A loop tryptophan stands out in this binding site, among other aromatic side chains and beside a run of acidic ones. The target is a bacterial protein often found in Actinomycetes clustered with signal peptidase and/or RNaseHII, and the binder is an antibody Fv.

Target: MSAEDLEKYETEMELSLYREYKDIVGQFSYVVETERRFYLANSVEMMPRNTDGEVYFELRLADAWVWDMYRPARFVKQVRVVTFKDVNIEEVEKPELRLPE

Starting design: VH: EVQLLESGGGLVQPGGSLRLSCAASGFASDLDSDSWVRQAPGKGLEWVSSINLLLDRTYYADSVKGRFTISRDNSKNTLYLQMNSLRAEDTAVYYCARSERSPYRFRSGIEVWGQGTTVTVSS VL: QAVLTQPASLSASPGASASLTCTLRSGFSVRSYDIYWYQQKPGSPPQYLLRYDSDSDKQQGSGVPSRFSGSKDASANAGILLISGLQSEDEADYYCMIRHNNRLVFGGGTKLTVL

Backbone model:
């Protein structure tokens, strides 16, 4: 398998993942970005932790979706993320709802 | 290989407006993130604005928020910076910059820089 | 008050090594960030040199010689760009950068002179 064949294959998987994301992003309340992963979730809890003077973050994401093209099941009930790295948590802009009067 | 080329710089009076453009050649992806970075004469690099196409979000330095608007036209593969209410301190070379995502890293810094376009704000 | 602090200038001889520091302000831990390094020669745009997080997670920019390397000094809360075997063409301005909350933060730059 050539390097060009491998690159093409990963690009097609990435495009498929992007399309999935666009279809489902509106179902979630939060975006969570870590250094290497991107998550959607409906609940986010971030807890600073200290072990032997080392500060790190534990995140608990509930009702989540994981941006991972190699993962067979991207919808997950709960994800625990442990990291020393900076994390970004943003609210997903929700579509405008028309309520009955 | 992506190449970035800025245009639209020039001389403008305080309070005026300019629109900068950045044409990208080569493969461009909705997964990449684009930025404007400026450098005043004899000064260092200053981040101005970024657009994250995946999140459909824009970000601005406090010094330009409310005056500058970043946007992208994917049909033309072109990044824009609309600069309104220009001030003398906005005088700088403006660089278009790209953060490329890889299979092994979701968040990245700037890997590709344009050549720059000069904006001079003076009366 | 700057988030990233770099010395304004540094001089070194050809063939020697230069160690350029990028110190994070109190409240920011160098452990939490990839440190990006850029080279800028007069009249030219910046060019990407390398990124360093750890020895197992780093990236050399395309075409950047291996004599450019990154490291971190946790006790100084600093990223470090090491340039070994200095050549006259290494005379340039060097900037560090971090990504924080989807914002890019640059250091003030170090002017490296090769005498």
């Amino acid at each position: 398998m050539s390097a060009e064949d491998l690159e093409k294959y990963e690009t097609e998987m990435e495009l498929s993942l992007y399309r999935e994301y666009k279809d489902i992003v509106g179902q979630f309340s939060y975006v969570v970005e870590t250094e290497r992963r991107f998550y959607l979730a409906n609940s986010v809890e971030m807890m600073p932790r200290n072990t032997d003077g080392e500060v790190y973050f534990e995140l608990r994401l509930a009702d989540a979706w994981v941006w991972d093209m190699y993962r067979p099941a991207r919808f997950v009930k709960q994800v625990r993320v442990v990291t020393f790295k900076d994390v970004n948590i943003e609210e997903v802009e929700k579509p405008e709802l028309r309520l009955p009067e | 290989e992506v190449q970035l080329l800025e245009s639209g710089g020039g001389l403008v009076q305080p309070g005026g407006s300019l629109r900068l453009s950045c044409a990208a050649s080569g493969f461009a992806s909705d997964l990449d993130s684009d930025s404007w970075v400026r450098q005043a004469p004899g000064k260092g690099l200053e981040w101005v604005s970024s657009i994250n196409l995946l999140l459909d979000r824009t970000y601005y330095a406090d010094s330009v928020k409310g005056r500058f608007t970043i946007s992208r036209d994917n049909s033309k593969n072109t990044l824009y910076l609309q600069m309104n209410s220009l001030r003398a301190e906005d005088t700088a070379v403006y660089y278009c910059a790209r953060s490329e995502r890889s299979p092994y890293r979701f968040r990245s810094g700037i890997e590709v820089w344009g050549q720059g376009t000069t904006v001079t704000v003076s009366s | 008050q700057a988030v990233l602090t770099q010395p304004a200038s540094l001089s070194a001889s050809p063939g020697a090594s230069a160690s350029l520091t990028c110190t994070l302000r109190s409240g920011f831990s160098v452990r939490s960030y990839d440190i990006y390094w850029y080279q800028q020669k007069p009249g030219s745009p910046p060019q990407y040199l390398l990124r360093y997080d750890s020895d197992s997670d780093k990236q050399q920019g395309s075409g950047v010689p291996s004599r450019f390397s990154g490291s971190k000094d946790a006790s100084a809360n600093a990223g470090i760009l090491l340039i070994s075997g200095l050549q006259s063409e290494d005379e340039a301005d060097y900037y560090c950068m971090i990504r924080h909350n989807n914002r890019l933060v640059f250091g003030g730059g170090t002017k490296l002179t090769v005498l």

All structures and binding outcomes here are computed, not measured. H: and L: mark the binder's heavy and light chains, each numbered sequentially, and target residues, such as that tryptophan, Trp67, have no prefix. Each mutant is built on the reference, the best design so far.

## Mutant 1

H:Leu31Ile, H:Tyr59Phe and H:Arg105Trp replace a leucine against Tyr18 and Trp67, a tyrosine hydrogen-bonded to Glu90, and an arginine near the like-charged Arg36. In this binder, they sharply reduce predicted binding. No reliable pose emerges. Phenylalanine lacks the hydroxyl for Glu90, which is one possible cost.

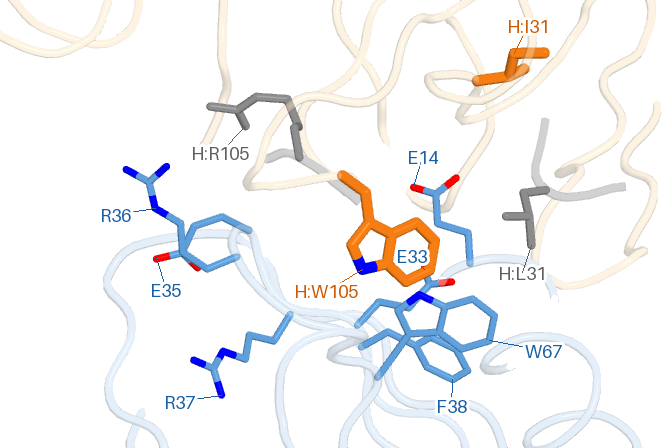
H:Arg105Trp and H:Leu31Ile, old side chains gray and new ones orange, with target residues including Arg36 and Trp67 in blue. Dashes in these pictures mark polar contacts in a single prediction; a bond that most other predictions lack is treated as absent in the text.

## Mutant 2

H:Leu54Ile and H:Leu55Ile alter CDR-H2 leucines that together cover Tyr18, Tyr21, Val31, Phe38 and Trp67, while H:Arg107Gln replaces a CDR-H3 salt bridge partner of Asp86. With these in place, predicted binding is about the same as for the reference, which stays. The isoleucines keep most of the hydrophobic contact, and a new backbone hydrogen bond from H:Gln107 to Glu35 may offset the lost bridge.

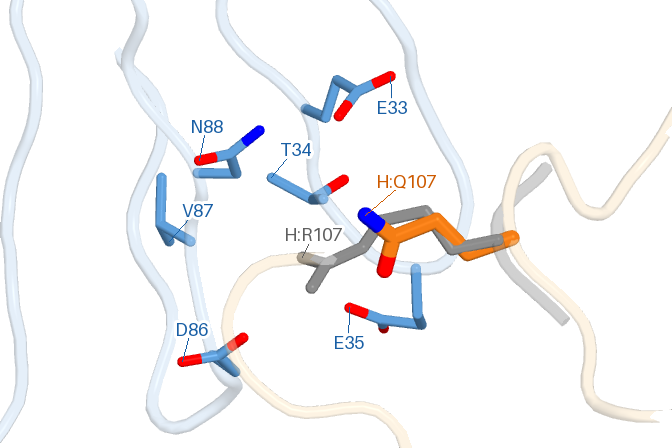
H:Arg107Gln with Thr34, Glu35 and Asp86.

## Mutant 3

H:Arg105Asp reverses the charge near Arg36, and L:Asn102Tyr replaces a CDR-L3 residue hydrogen-bonded to Glu33 and Glu90. Compared with the reference, modelled binding is judged far worse. The complex is too uncertain to interpret, but an added carboxylate may suit this acidic surface poorly, or the tyrosine may be too bulky.

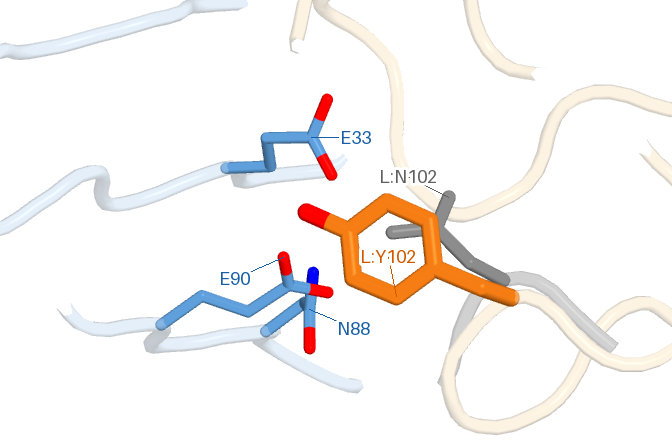
L:Asn102Tyr laid onto the reference pose, with Glu33, Asn88 and Glu90.

## Mutant 4

H:Leu31Pro, H:Arg105Thr and L:Tyr33Thr change residues lying by Trp67, Arg36 and Asp86, respectively. Against the target, this form is predicted to perform far worse than the reference. It cannot be placed reliably. Proline might distort CDR-H1, and threonine offers Asp86 less surface than tyrosine does.

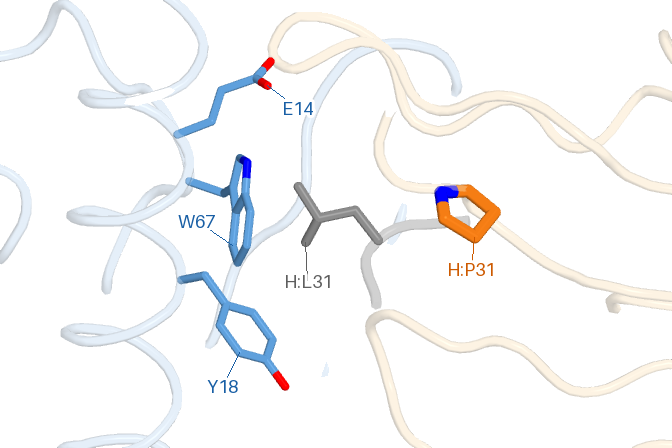
H:Leu31Pro laid onto the reference pose, with Glu14, Tyr18 and Trp67.

## Mutant 5

H:Arg57Asp replaces an arginine that pairs with Glu90 and bonds to the Glu91 backbone, and H:Pro103Asn changes a residue with no lasting contact. Together they greatly reduce computed binding. There is no dependable pose, though repulsion between the aspartate and Glu90 is a likely cause.

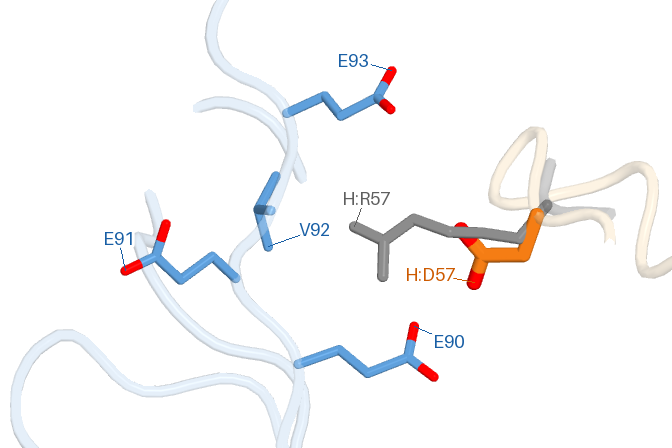
H:Arg57Asp laid onto the reference pose, with Glu90, Glu91 and Glu93.

## Mutant 6

H:Arg105Asn and H:Phe106Leu alter CDR-H3, where the arginine neighbours Arg36 and the ring rests on Glu33 and Phe38. With both in place, predicted binding is weaker than for the reference. The pose is unresolved, but lost aromatic contact may contribute. Every H:Arg105 replacement so far accompanies a loss despite relieving a like-charge pairing, although none is tested alone.

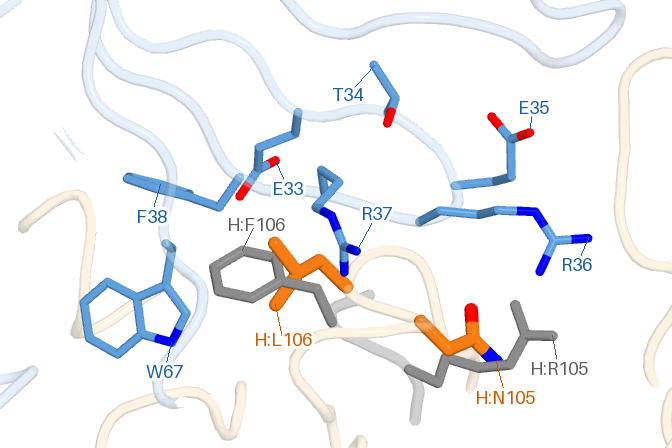
H:Phe106Leu and H:Arg105Asn with Glu33, Arg36 and Phe38.

## Mutant 7

H:Arg57Lys exchanges the cation at Glu90, and L:Ser32Ala removes a hydroxyl bonded to the Phe84 backbone. Compared with the reference, modelled binding is judged better, and this mutant becomes the reference. H:Lys57 keeps the arginine's contacts and adds a salt bridge to Glu93. L:Ala32 still meets Lys85 and the Asp86 backbone, so the hydroxyl seems dispensable. Either substitution could account for the gain.

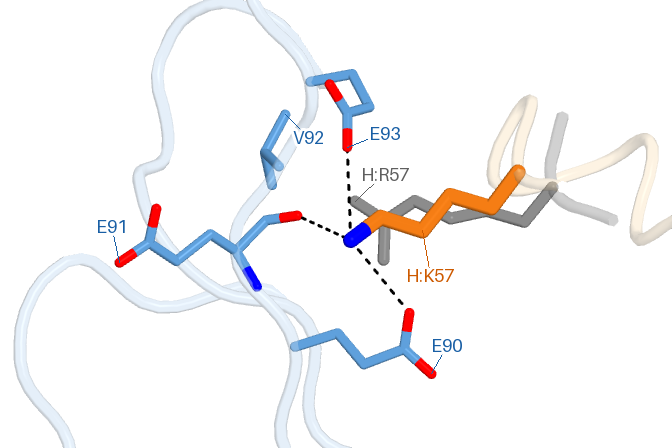
H:Arg57Lys with Glu90, Glu91 and Glu93.

## Mutant 8

H:Leu31Phe enlarges the residue on Trp67, and H:Asp56Leu replaces one that grazes Glu93. This form is predicted to perform worse than the reference. H:Phe31 still meets Trp67, H:Leu56 finds no stable partner, and L:Ala32 loses its hold on Lys85 and Asp86. The larger ring may shift how the Fv sits.

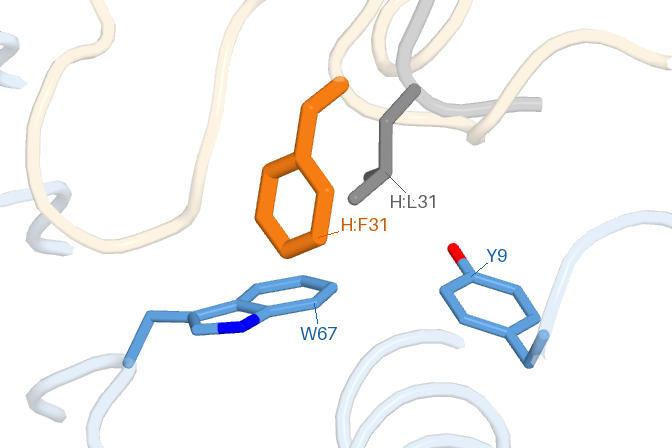
H:Leu31Phe with Tyr9 and Trp67.

## Mutant 9

H:Asp30Ser, H:Tyr59Arg and L:Arg31His change a contact with Tyr18, a hydrogen bond to Glu90, and an arginine reaching Glu54 and Phe84. In this binder, they reduce predicted binding. H:Ser30 stays on Tyr18, while L:His31 trades the arginine's contacts for a backbone bond to Lys85. H:Arg59 pairs with Glu90 as H:Lys57 loses that bridge, suggesting that the cations compete.

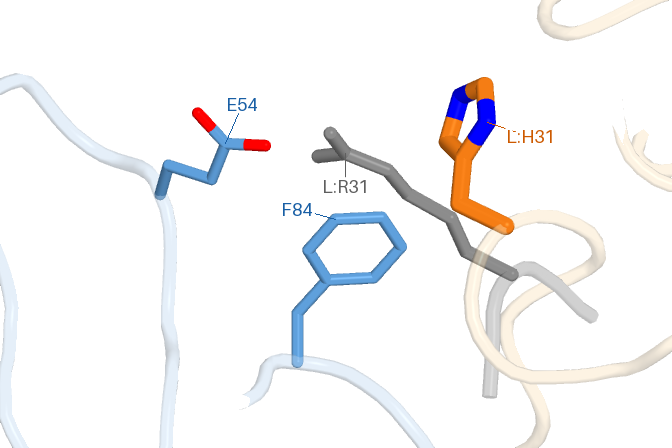
L:Arg31His with Glu54 and Phe84.

## Mutant 10

H:Asp30Arg changes the residue on Tyr18, H:Ser99Ala one without lasting contact, and L:Asn101Arg one that skims Asp86, Val87 and Asn88. With these in place, predicted binding is far stronger, and this mutant becomes the reference. H:Arg30 stays on Tyr18, L:Arg101 makes a backbone hydrogen bond to Asp86, and H:Arg107 gains a salt bridge with Glu33. Neither new arginine forms a bridge itself, so general attraction to the acidic target may contribute. No substitution can be credited alone.

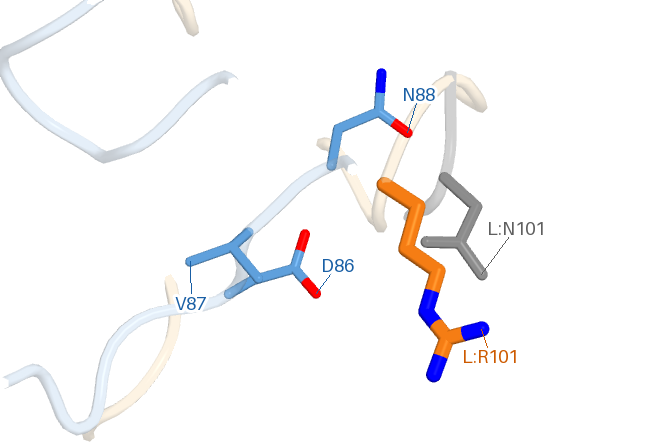
L:Asn101Arg with Asp86, Val87 and Asn88.

## Mutant 11

H:Leu55Asn replaces the leucine on Val31 and Phe38, while L:Tyr33Asp and L:Arg101Asp replace partners of Asp86. Set against the reference, computed binding is judged far worse. H:Asn55 only brushes Tyr21 and Phe38, and both aspartates sit close to Asp86. Charge repulsion and lost hydrophobic contact probably combine.

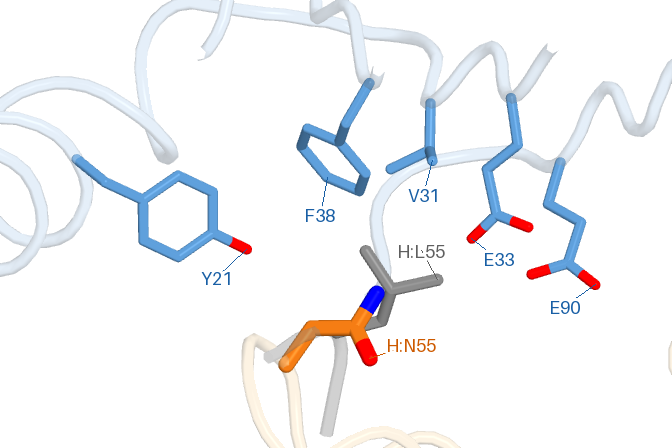
H:Leu55Asn with Tyr21, Val31 and Phe38.

## Mutant 12

H:Lys57Arg restores arginine at Glu90 and Glu93, and L:Arg31Leu changes the CDR-L1 residue on Phe84. This form is expected to perform worse than the reference. H:Arg57 bridges both glutamates, so its contacts do not explain the drop. L:Leu31 scarcely reaches Phe84, which may be the cost.

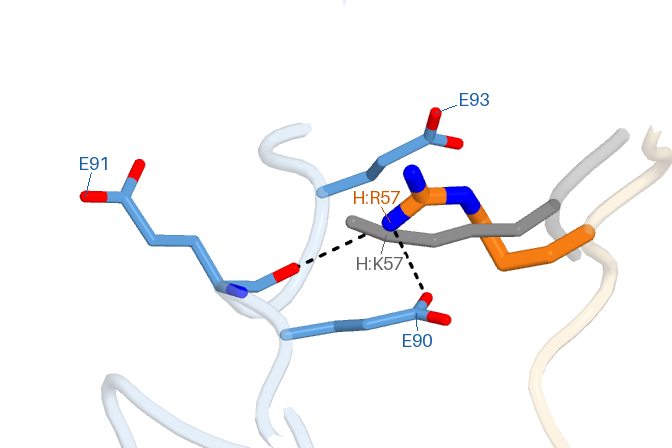
H:Lys57Arg with Glu90, Glu91 and Glu93.

## Mutant 13

L:Arg31Gly removes the side chain on Phe84, and L:Asp53Pro replaces a CDR-L2 aspartate paired with Lys85 near Glu35. Together they reduce modelled binding. Both new residues make only glancing contact, plausibly loosening the light chain's grip on Phe84 and Lys85.

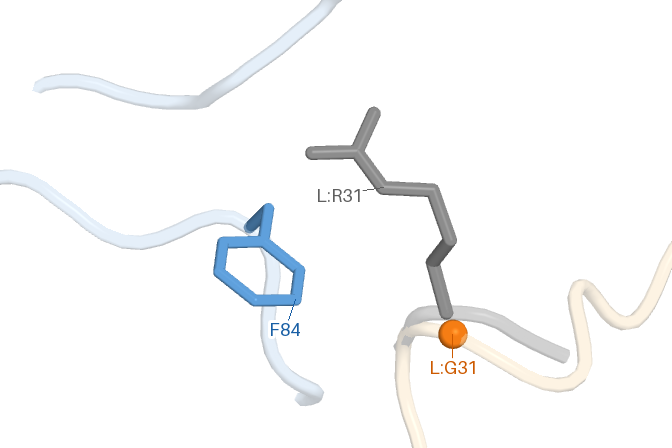
L:Arg31Gly with Phe84.

## Mutant 14

H:Leu55Lys, L:Tyr33His and L:Asp57Asn change the leucine on Val31 and Phe38, the ring on Asp86, and a salt bridge partner of Arg36. With these in place, predicted binding is about the same, and the reference stays. H:Lys55 keeps the hydrophobic contacts, presumably through its methylenes, and pairs with Glu33 and Glu90. L:His33 remains on Asp86, and L:Asn57 bonds to Glu35. Lost bridges, including H:Lys57 to Glu90 and H:Arg101 to Glu33, may cancel the gains.

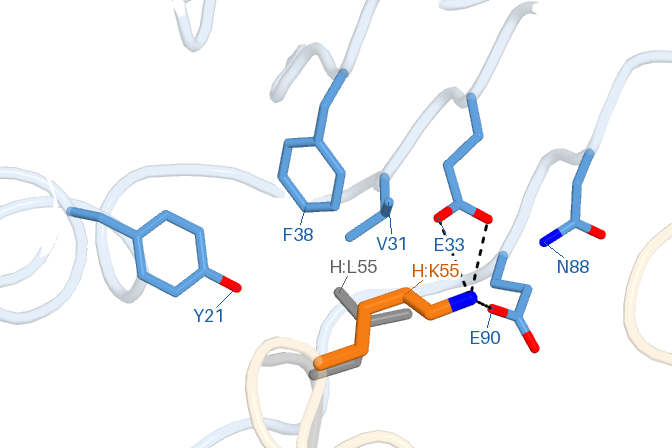
H:Leu55Lys with Val31, Glu33, Phe38 and Glu90.

## Mutant 15

H:Leu31Val shortens the residue on Trp67, and H:Arg107Gly removes a side chain bridging Glu33 and Asp86. Compared with the reference, predicted binding is judged far worse. Neither new residue holds the target, and H:Arg30 leaves Tyr18. Since glutamine at H:107 is tolerated in mutant 2, lost reach may matter more than lost charge.

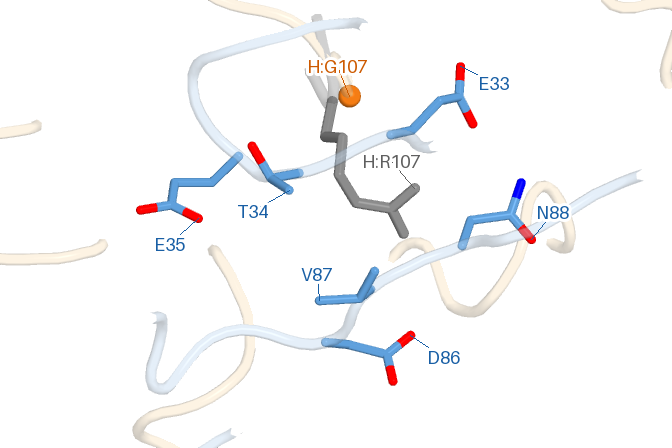
H:Arg107Gly with Glu33, Thr34 and Asp86.

## Mutant 16

H:Asn52Ile and H:Tyr104Asp alter residues in light contact, the first with Glu33 and the second with Glu35, Arg36, Met69 and Tyr70. L:Arg31Gln replaces the arginine on Phe84. This form is computed to perform far worse than the reference. H:Ile52 has no stable partner, H:Asp104 makes a backbone bond to Arg36, L:Gln31 only grazes Phe84 and Lys85, and H:Phe106 leaves Trp67. Poorer aromatic contact and a more negative binder may both contribute.

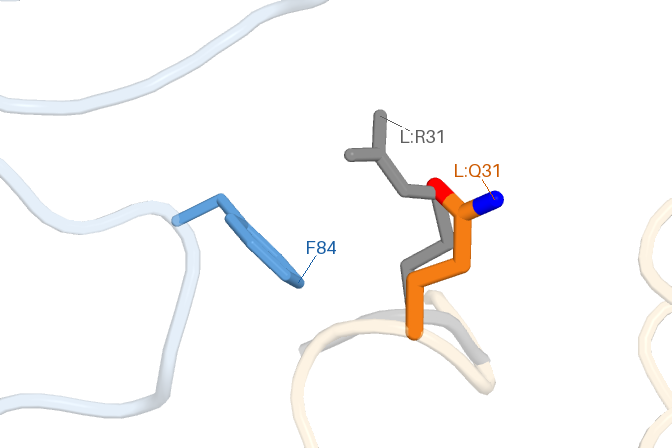
L:Arg31Gln with Phe84.

## Mutant 17

H:Lys57His replaces the lysine bridging Glu90 and Glu93, L:Arg99Asn a residue skimming Asp86, and L:Asn102Lys one bonded to Glu90. In this binder, they reduce predicted binding. H:His57 hydrogen-bonds to Glu90 without salt bridges, as expected of a mostly neutral ring. L:Lys102 pairs with Glu33 as H:Arg101 loses it, probably adding little.

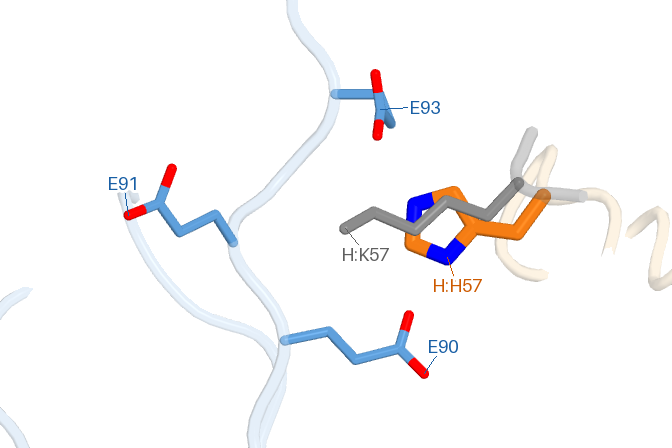
H:Lys57His with Glu90, Glu91 and Glu93.

## Final design

The best design is mutant 10, carrying H:Asp30Arg, H:Arg57Lys, H:Ser99Ala, L:Ser32Ala and L:Asn101Arg. Its predicted binding is far better than that of the starting design, with moderate confidence in the interface.

Final sequence: VH: EVQLLESGGGLVQPGGSLRLSCAASGFASRLDSDSWVRQAPGKGLEWVSSINLLLDKTYYADSVKGRFTISRDNSKNTLYLQMNSLRAEDTAVYYCARAERSPYRFRSGIEVWGQGTTVTVSS VL: QAVLTQPASLSASPGASASLTCTLRSGFSVRAYDIYWYQQKPGSPPQYLLRYDSDSDKQQGSGVPSRFSGSKDASANAGILLISGLQSEDEADYYCMIRHRNRLVFGGGTKLTVL

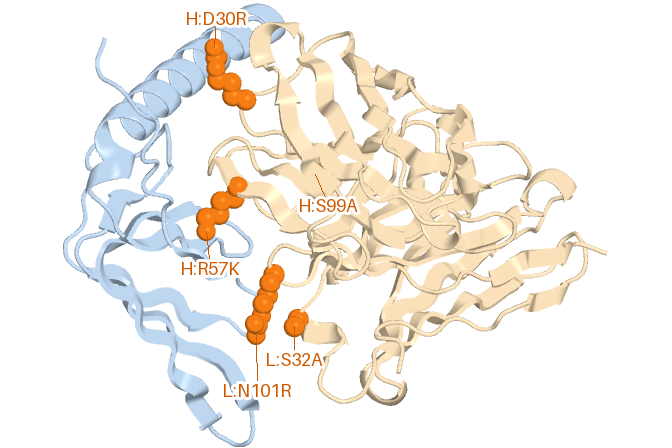
The final complex, target pale blue and binder pale orange, with side chains that differ from the start as orange spheres.

## What the target wants

The predictions favor positive charge facing the acidic residues, with lysine at H:57 for Glu90 and Glu93, a long side chain such as arginine at H:107 for Glu33 and Asp86, and arginines at H:30 and L:101, which arrive together with H:Ala99. For the hydrophobic patch around Phe38 and Trp67, they favor leucine at H:31, substantial aliphatic side chains at H:54 and H:55, and phenylalanine at H:106. H:Tyr59 on Glu90, L:Arg31 on Phe84, a ring at L:33 on Asp86, and L:Asp34 and L:Asp53 on Lys85 round out the modelled interface.

The predictions disfavor new carboxylates near Asp86 or Glu90, extra cations competing for an already paired glutamate, short side chains at H:55 or H:107, and replacement of H:Leu31, H:Arg105 or L:Arg31. Every mutant combines substitutions, so each of these preferences remains an inference.